Researcher: The target is the ribonuclease VapC from a Terrabacteria group organism, and the binder is an 82-residue minibinder.

Target sequence: MTIVVDASFVVAALVDSGPVGTWADRTLESDDLAAPHLMPVEAANILRRAAQSGQITGDAASLVHADLLALSVVYFSYEPFGTRVWELRDNVTCYDAWYVALAEYLDTSMATLDRKLTKASGVRCSFLTPPKED

Starting binder: MSNYSLEEIKEIFGEESYERAKGYIRRGEIDVENPEIYNFLYDFLKDYAEETGKTFEQALEAFFYSYFFRKGFGEALREKLQ

A model of the two together, with the target as the first chain:
């Protein structure tokens, strides 16, 4: 089965040693991966900010970025989804709408850490989110 | 194979690093209080460091921040436990 993955989910799978990372790692291993071309750029920026804030070292961020580039992900361009993204613009950000539109097209789930996204009106995909923390 | 106690492992790794390693080891449904698992990890990292010319600290960093490095450890651990 193919799932759509966002940047925060991917970064958690790669580096989070806690329960969210465990869930993300197992989810990532179970399925083939698809994403908008935006995903690796967003993930790289998450890593850049984590290194700048001192949460991780620069060398650590480089190791994670290399793994990000080594993941087997099928990437999709924006233009085929642009009409659907525009339809969703009042319910979700256009960034999120790109992921949603892709998941709708593939008739599959979007794996995300953002539980608020799962409550958006007009969305026609399902979501995979981490188990609740307590 | 090394034969350190858990207290010695915590001293070698540092408390914060020990807890992070424990988080990853827990994923294997293994007794995270079993010192043998951490001694296997220590030997795995030491061998990697020697083979690549890296410090133990750099090997430990690779374990924490390289997803594919951790998968290699997981495979080695499963073979040991068979």
């Amino acid at each position: 089965m193919t799932i759509v993955v966002d940047a925060s989910f991917v970064v958690a799978a790669l580096v989070d040693s806690g329960p969210v990372g465990t869930w993300a790692d197992r989810t990532l291993e179970s399925d083939d991966l698809a994403a908008p071309h935006l995903m690796p750029v967003e993930a790289a920026n998450i890593l850049r900010r984590a290194a700048q804030s001192g949460q991780i070292t620069g060398d650590a961020a480089s190791l994670v970025h290399a793994d990000l580039l080594a993941l087997s992900v099928v990437y999709f361009s924006y233009e085929p989804f642009g009409t659907r993204v525009w339809e969703l613009r009042d319910n979700v950000t256009c960034y999120d709408a790109w992921y949603v539109a892709l998941a709708e097209y593939l008739d599959t789930s979007m794996a995300t850490l953002d539980r608020k996204l799962t409550k958006a009106s007009g969305v026609r995909c399902s979501f995979l989110t981490p188990p609740k923390e307590d | 194979m090394s034969n350190y106690s858990l207290e010695e492992i915590k001293e070698i790794f540092g408390e914060e690093s020990y807890e992070r390693a424990k988080g990853y080891i827990r994923r294997g449904e293994i007794d995270v209080e079993n010192p043998e698992i951490y001694n296997f990890l220590y030997d795995f990292l030491k061998d990697y460091a020697e083979e690549t010319g890296k410090t133990f600290e750099q090997a430990l960093e690779a374990f924490f921040y390289s997803y594919f490095f951790r998968k290699g450890f997981g495979e080695a651990l499963r073979e040991k436990l068979q």

What is the site like?

Modeller: It is mostly helical. The target offers nonpolar residues such as Leu14, Val15, Leu63 and Val64, a loop at Asp16 and Ser17, and the acids Asp25, Glu29, Asp59 and Asp67. All structures and binding effects here are computed, not measured.

Researcher: How does a mutant with Arg27 to Asp and Tyr67 to Ile rank against the starting binder?

Modeller: Far below it in predicted binding, with no reliable pose. Arg27, in helix 2, forms a salt bridge with the target's Asp25, and Tyr67, in helix 5, hydrogen-bonds to the same acid. Aspartate would probably repel it, and isoleucine has no hydroxyl to offer.

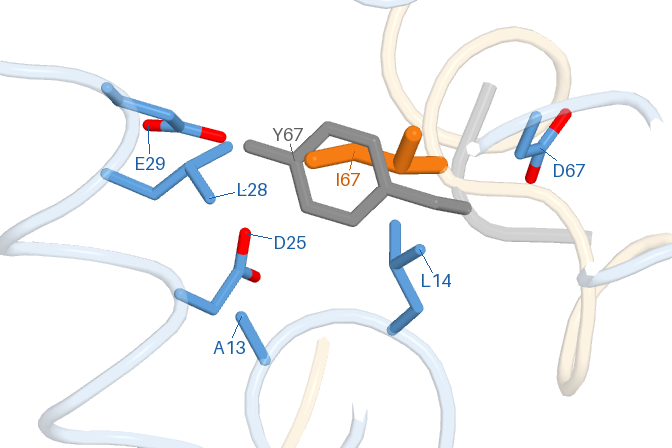
Tyr67 to Ile near the target's Leu14, Asp25 and Asp67, with the old side chain gray, the new one orange and target residues blue. Each close-up shows one of several predicted models, with close polar atoms joined by dashes; only those that persist from model to model count as bonds in the text.

Researcher: What would you anticipate from Glu61 to Arg with Phe68 to Lys?

Modeller: A large predicted decline, again without a dependable pose. Glu61, in helix 4, hydrogen-bonds to the target's Thr57, and Phe68, in helix 5, rests on its Asp67 and Ala70. Positive charges might seem suited to this acidic surface, but they could cost those contacts.

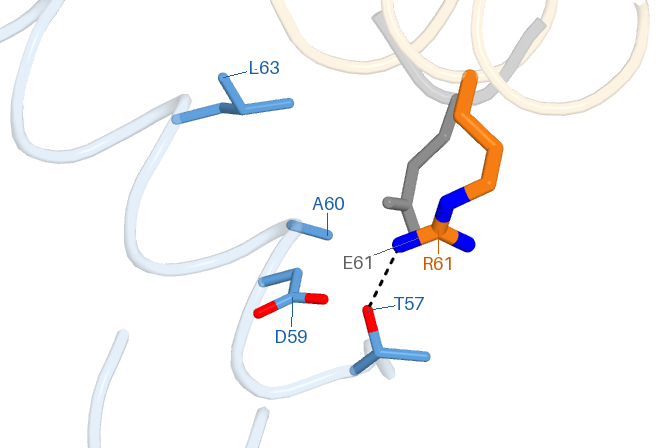
Glu61 to Arg beside the target's Thr57, Asp59 and Ala60.

Researcher: Does Phe63 to Tyr with Phe68 to Arg improve binding?

Modeller: Yes, it is predicted to. Arg68 keeps the packing on the target's Asp67 and Ala70 and adds a salt bridge to Asp67, a plausible source of the gain. The binder's Glu61 also settles against Ala60. Position 63, in helix 4, has no lasting target contact either way, though it may contribute indirectly. This mutant becomes the current lead.

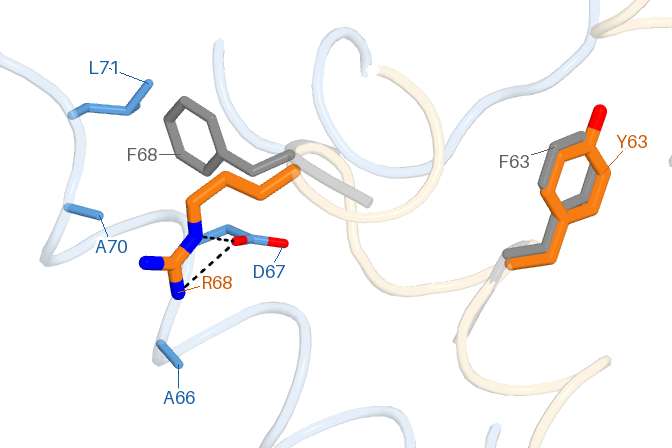
Phe68 to Arg and Phe63 to Tyr, with the target's Ala66, Asp67 and Ala70.

Researcher: Arg27 to Tyr with Arg68 to Met: better, worse or equivalent?

Modeller: Much worse, by prediction. Arg27 hydrogen-bonds to the target's Thr22 and Asp16 backbone besides pairing with Asp25, whereas tyrosine only grazes Arg26. Met68 hardly reaches the target's Asp67, so both arginine salt bridges disappear.

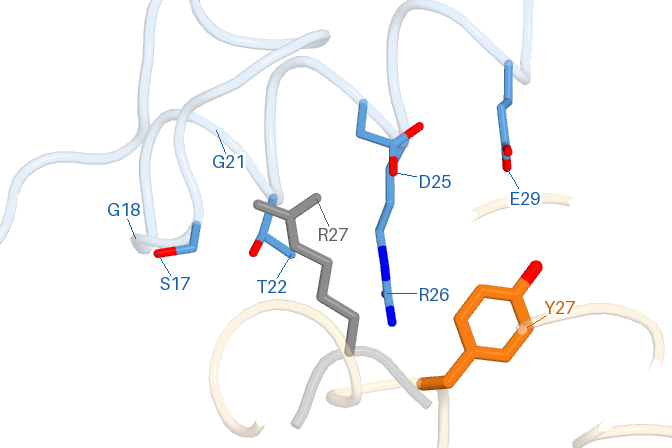
Arg27 to Tyr near the target's Thr22, Asp25 and Arg26.

Researcher: Where does Arg27 to Met with Glu61 to Gln rank?

Modeller: Below the current lead in the predictions. Met27 packs against the target's Ser17, Thr22 and Asp25 but cannot replace arginine's charge or side-chain hydrogen bonds. Gln61 removes a like charge near the target's Asp59, yet loses Thr57 and Ala60. A new salt bridge from the binder's Glu29 to the target's Arg26 apparently does not compensate.

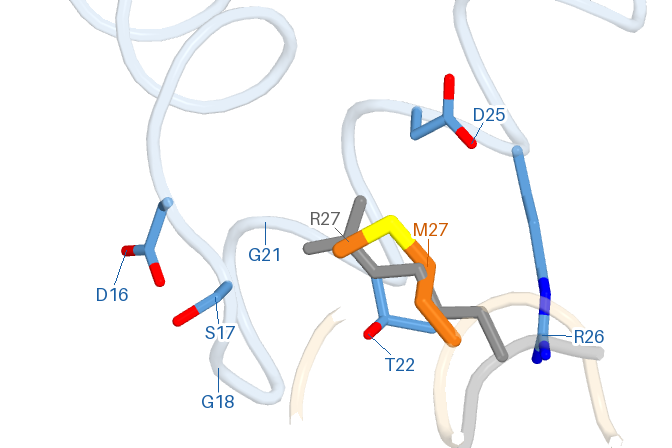
Arg27 to Met among the target's Ser17, Thr22 and Asp25.

Researcher: What should I expect from Glu29 to His with Ala62 to Pro?

Modeller: A steep decline in computed binding. The contacts do not explain it: His29, in a binder loop, gains a hydrogen bond to the target's Arg26, and Pro62 brushes Leu63 just as alanine does. Proline lacks a backbone NH, so it may disrupt helix 4.

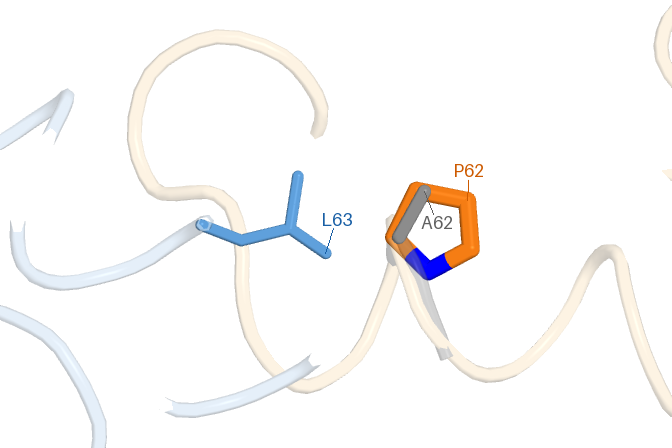
Ala62 to Pro beside the target's Leu63.

Researcher: Is binding improved by Arg27 to Lys with Ala62 to Gly?

Modeller: No, it is predicted to decline. Lys27 keeps the salt bridge to the target's Asp25 but loses the hydrogen bonds to Thr22 and the Asp16 backbone, suggesting that arginine's branched tip supplies more than charge. Gly62 still skims the target's Leu63, and its flexibility may loosen the helix.

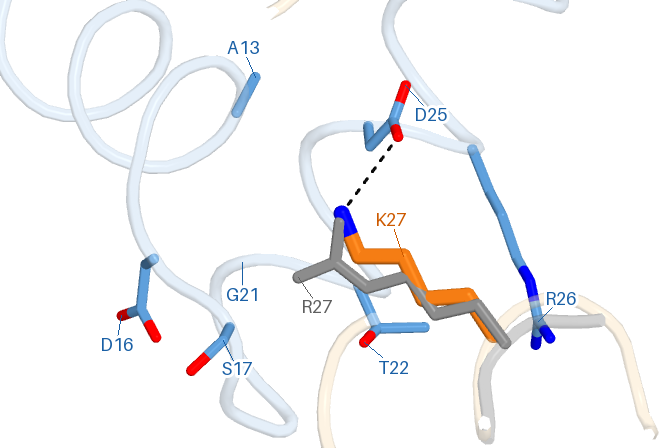
Arg27 to Lys near the target's Asp16, Thr22 and Asp25.

Researcher: How do you evaluate Tyr67 to His with Lys71 to Tyr?

Modeller: About equivalent in the predictions, so the current lead stays. His67 retains only a backbone hydrogen bond to the target's Asp67, giving up tyrosine's packing and its bonds to Asp25 and Glu29. Tyr71, also in helix 5, loses lysine's salt bridges to those acids, and Arg68 loses its own bridge. The contacts do not explain why so much loss is tolerated.

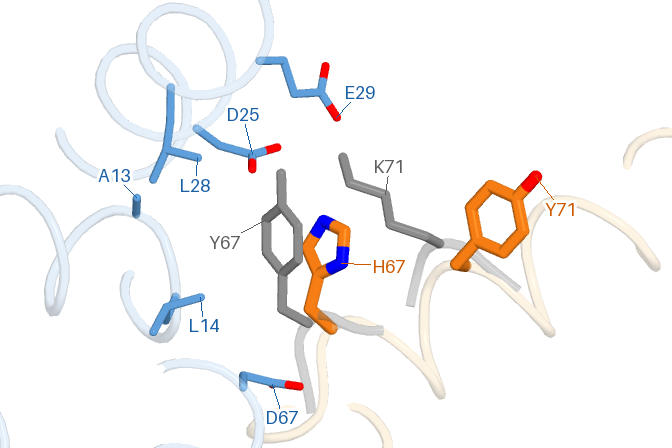
Tyr67 to His and Lys71 to Tyr, with the target's Leu14, Asp25, Glu29 and Asp67.

Researcher: How does Tyr24 to Phe with Ala62 to Phe compare with the current lead?

Modeller: It ranks above it in predicted binding. In helix 2, Phe24 trades a hydrogen bond to the target's Val15 backbone for packing on Val15, while staying against Asp16 and Ser17. Phe62 packs on the target's Leu63, which alanine scarcely reaches. Added nonpolar contact at either place could be responsible, even though the binder's Arg20 also loses its bond to Val15. This is now the current lead.

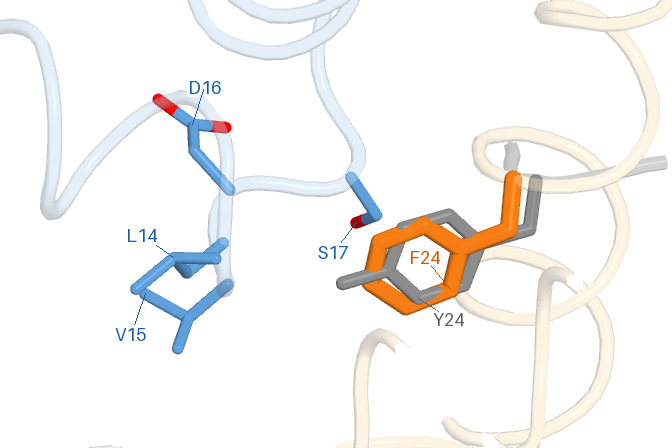
Tyr24 to Phe beside the target's Val15, Asp16 and Ser17.

Researcher: What outcome do you anticipate for Phe24 to Lys with Glu29 to Gln?

Modeller: A large predicted decline, with no trustworthy pose. Lysine removes the ring lying on the target's Val15, and glutamine cannot keep the salt bridge that the binder's Glu29 makes with the target's Arg26 in the current lead. Either loss might matter.

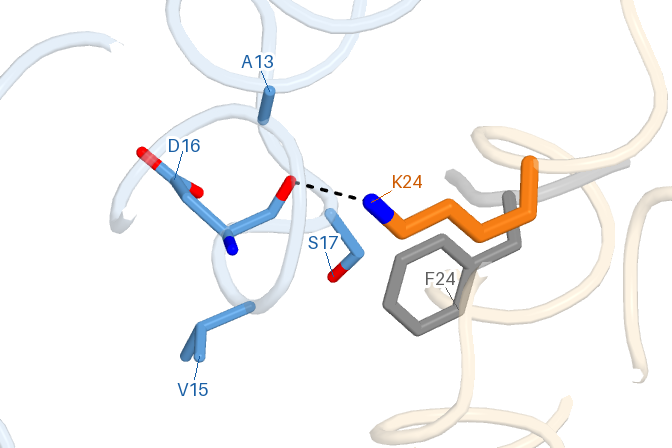
Phe24 to Lys near the target's Val15, Asp16 and Ser17.

Researcher: Does Arg70 to Ser with Lys71 to Arg bind better?

Modeller: No, predicted binding falls sharply. Arg70, in helix 5, hydrogen-bonds to the target's Leu14 backbone, and the short serine makes no lasting contact. Arg71 preserves the salt bridges to the target's Asp25 and Glu29. That points toward position 70, although the changes are not separated.

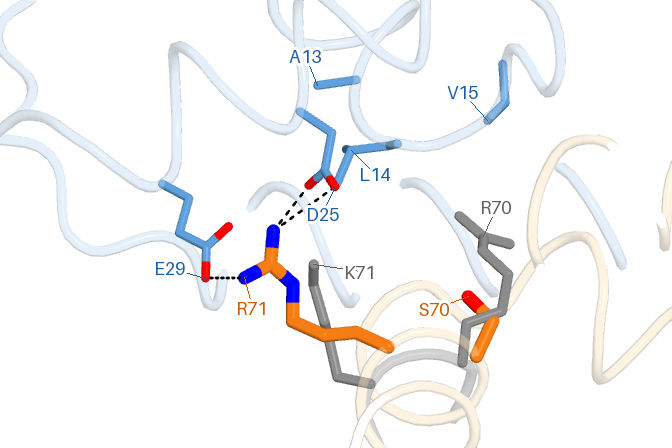
Lys71 to Arg and Arg70 to Ser, with the target's Leu14, Asp25 and Glu29.

Researcher: What is the verdict on Arg20 to Tyr with Arg68 to His?

Modeller: A worse binder, as modelled. Tyr20, in helix 2, gains hydrogen bonds to the target's Val15 and Ser17, which arginine only skims in the current lead. However, the shorter, mostly neutral His68 loses the salt bridge to the target's Asp67 and the packing on Ala70, which may outweigh that gain.

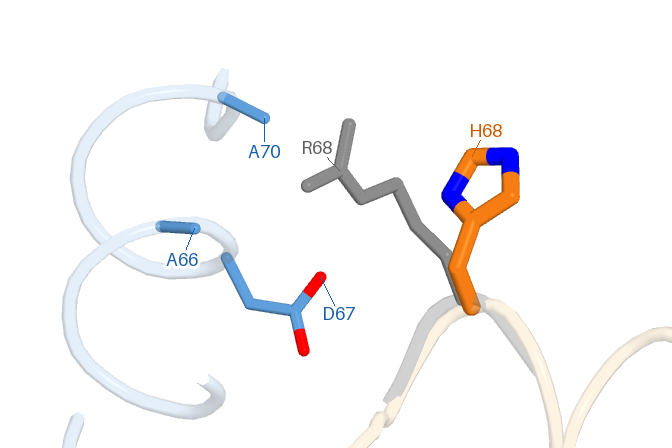
Arg68 to His near the target's Ala66, Asp67 and Ala70.

Researcher: Where would you place Tyr67 to Leu with Lys71 to Arg?

Modeller: Far below the current lead in computed binding. Leu67 still touches the target's Leu14 but gives up packing on Ala13, Asp25 and Asp67, along with the hydrogen bond to Asp25. Arg71 bridges only to the target's Glu29, and Arg68 loses its packing. Helix 5 seems to sit less snugly, though the histidine mutant shows that lost contacts here are not a full explanation.

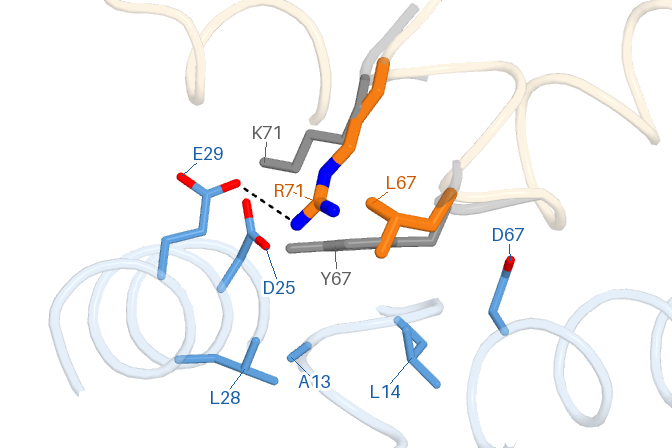
Tyr67 to Leu and Lys71 to Arg, with the target's Leu14, Asp25 and Glu29.

Researcher: What do you expect from Gly28 to Ala with Ile30 to Phe?

Modeller: A predicted improvement. Neither position, 28 in helix 2 or 30 in the following loop, holds a target contact before or after. Alanine favors helices more than glycine does, and phenylalanine may alter internal packing, so the effect is probably indirect. The binder's Arg20 regains its bond to the target's Val15 backbone, Glu61 packs on Thr57, and Arg27 trades bonds to Gly21 and Arg26 for packing on Gly21. This becomes the current lead.

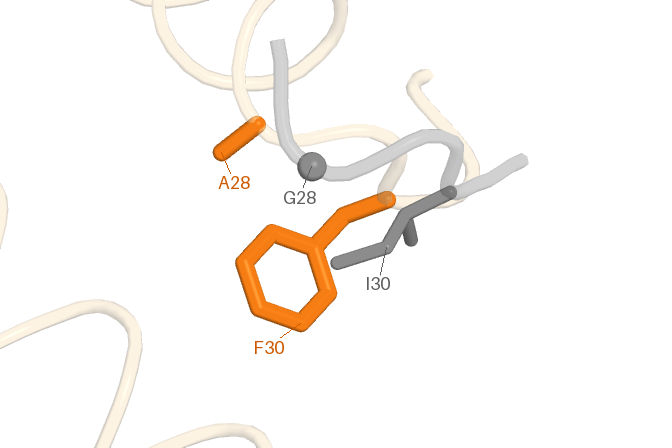
Gly28 to Ala and Ile30 to Phe, with no target residue near enough to be drawn.

Researcher: Is there any improvement from Phe24 to Tyr with Tyr67 to Ile?

Modeller: No, a large decline is predicted. Tyr24 recovers its hydrogen bond to the target's Val15 backbone but stops packing on Val15 and Asp16. Ile67 loses the target's Ala13 and Asp25, and its branched side chain may fit poorly where a flat ring lay. The binder's Arg27 also loses its bond to the Ala13 backbone.

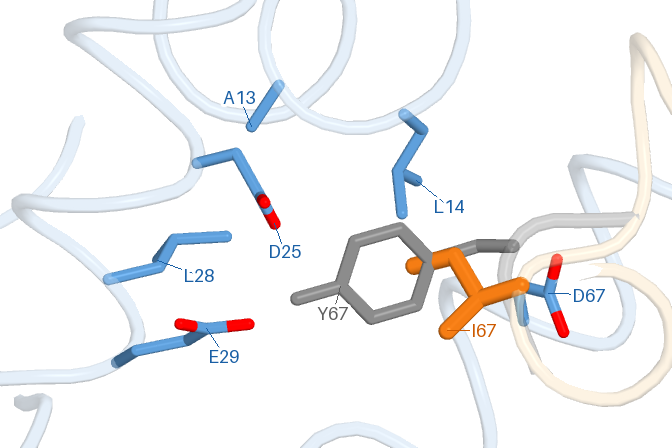
Tyr67 to Ile near the target's Ala13, Leu14 and Asp25.

Researcher: Is Glu61 to Lys with Arg70 to Gln better, worse or equivalent?

Modeller: Far worse in the predictions, with no credible pose. The changes put at risk Glu61's bond to the target's Thr57 and Arg70's bond to its Leu14 backbone. Both mutants with a positive residue at 61 fare badly despite the target's nearby Asp59, although each carries a second change.

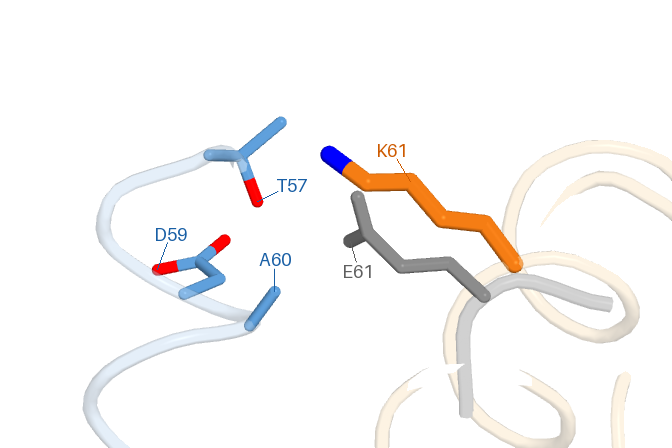
Glu61 to Lys, laid onto the earlier design's pose, near the target's Thr57, Asp59 and Ala60.

Researcher: How should Tyr67 to Trp with Arg68 to Pro be ranked?

Modeller: Far below the current lead, by prediction. Trp67 keeps a hydrogen bond to the target's Asp25 but packs only on Leu14. Pro68 touches the target's Asp67 without a salt bridge, loses Ala70, and may distort helix 5.

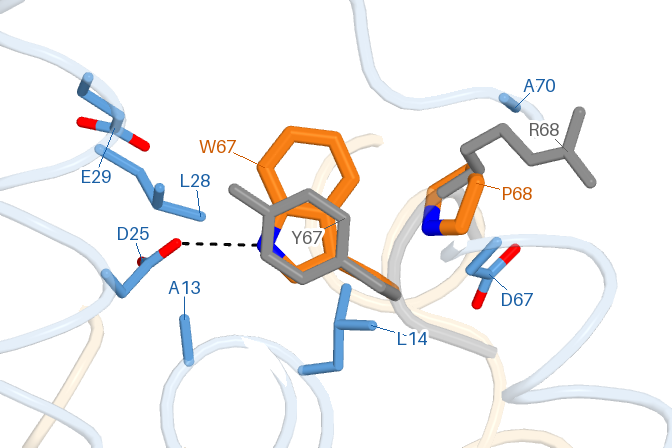
Tyr67 to Trp and Arg68 to Pro, with the target's Leu14, Asp25, Asp67 and Ala70.

Researcher: And what would follow from Arg27 to Tyr with Arg68 to Trp?

Modeller: A large drop in expected binding. Tyr27 rests on the target's Thr22 but loses the Asp25 salt bridge and the bonds to the Ala13 and Asp16 backbone. Trp68 packs only on the target's Asp67. Aromatic bulk appears to be a poor substitute for these charge pairs.

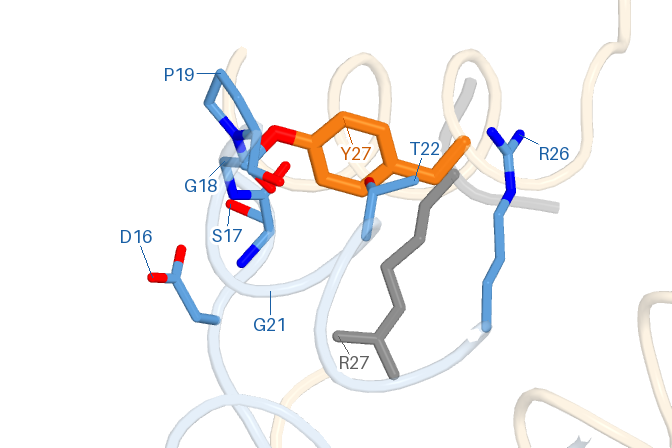
Arg27 to Tyr near the target's Asp16, Thr22 and Arg26.

Researcher: Which design is best overall?

Modeller: The one carrying Tyr24 to Phe, Gly28 to Ala, Ile30 to Phe, Ala62 to Phe, Phe63 to Tyr and Phe68 to Arg. It is predicted to bind far better than the start, with a confidently modelled interface.

Final binder: MSNYSLEEIKEIFGEESYERAKGFIRRAEFDVENPEIYNFLYDFLKDYAEETGKTFEQALEFYFYSYRFRKGFGEALREKLQ

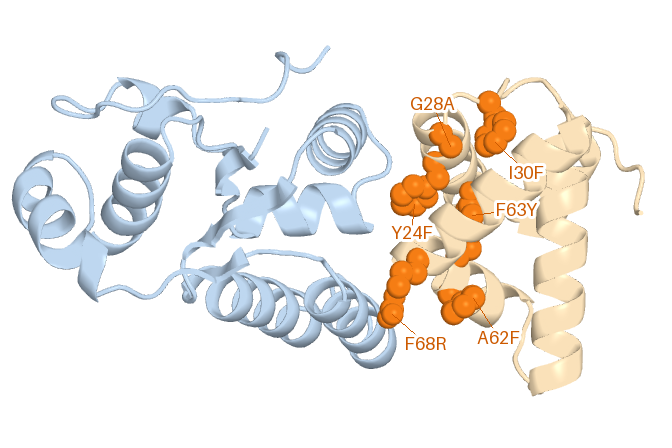
The final complex, with the target pale blue, the binder pale orange and side chains that differ from the start as orange spheres.

Researcher: So what does this target want from a binder?

Modeller: The predictions favor arginine at binder positions 27 and 68, pairing with the target's Asp25 and Asp67, and at 70, reaching its Leu14 backbone. They favor aromatic packing from Phe24 on the target's Val15, Phe62 on Leu63, and the unchanged Tyr65 across Val15, Ile56, Ala60, Leu63 and Val64. Tyr67 and Lys71 engage the acidic patch around the target's Asp25, although a histidine and tyrosine pair there comes out level. Glu61 suits the target's Thr57, the binder's Glu29 pairs with Arg26, and Arg20 bonds to the Val15 backbone. Away from the interface, Ala28 with Phe30 is favored.

The predictions argue against replacing those three key arginines, and against aliphatic residues at 67, positive charge at 61, lysine at 24 and proline in the contacting helices. Because the changes come in pairs, each single-position preference remains an inference.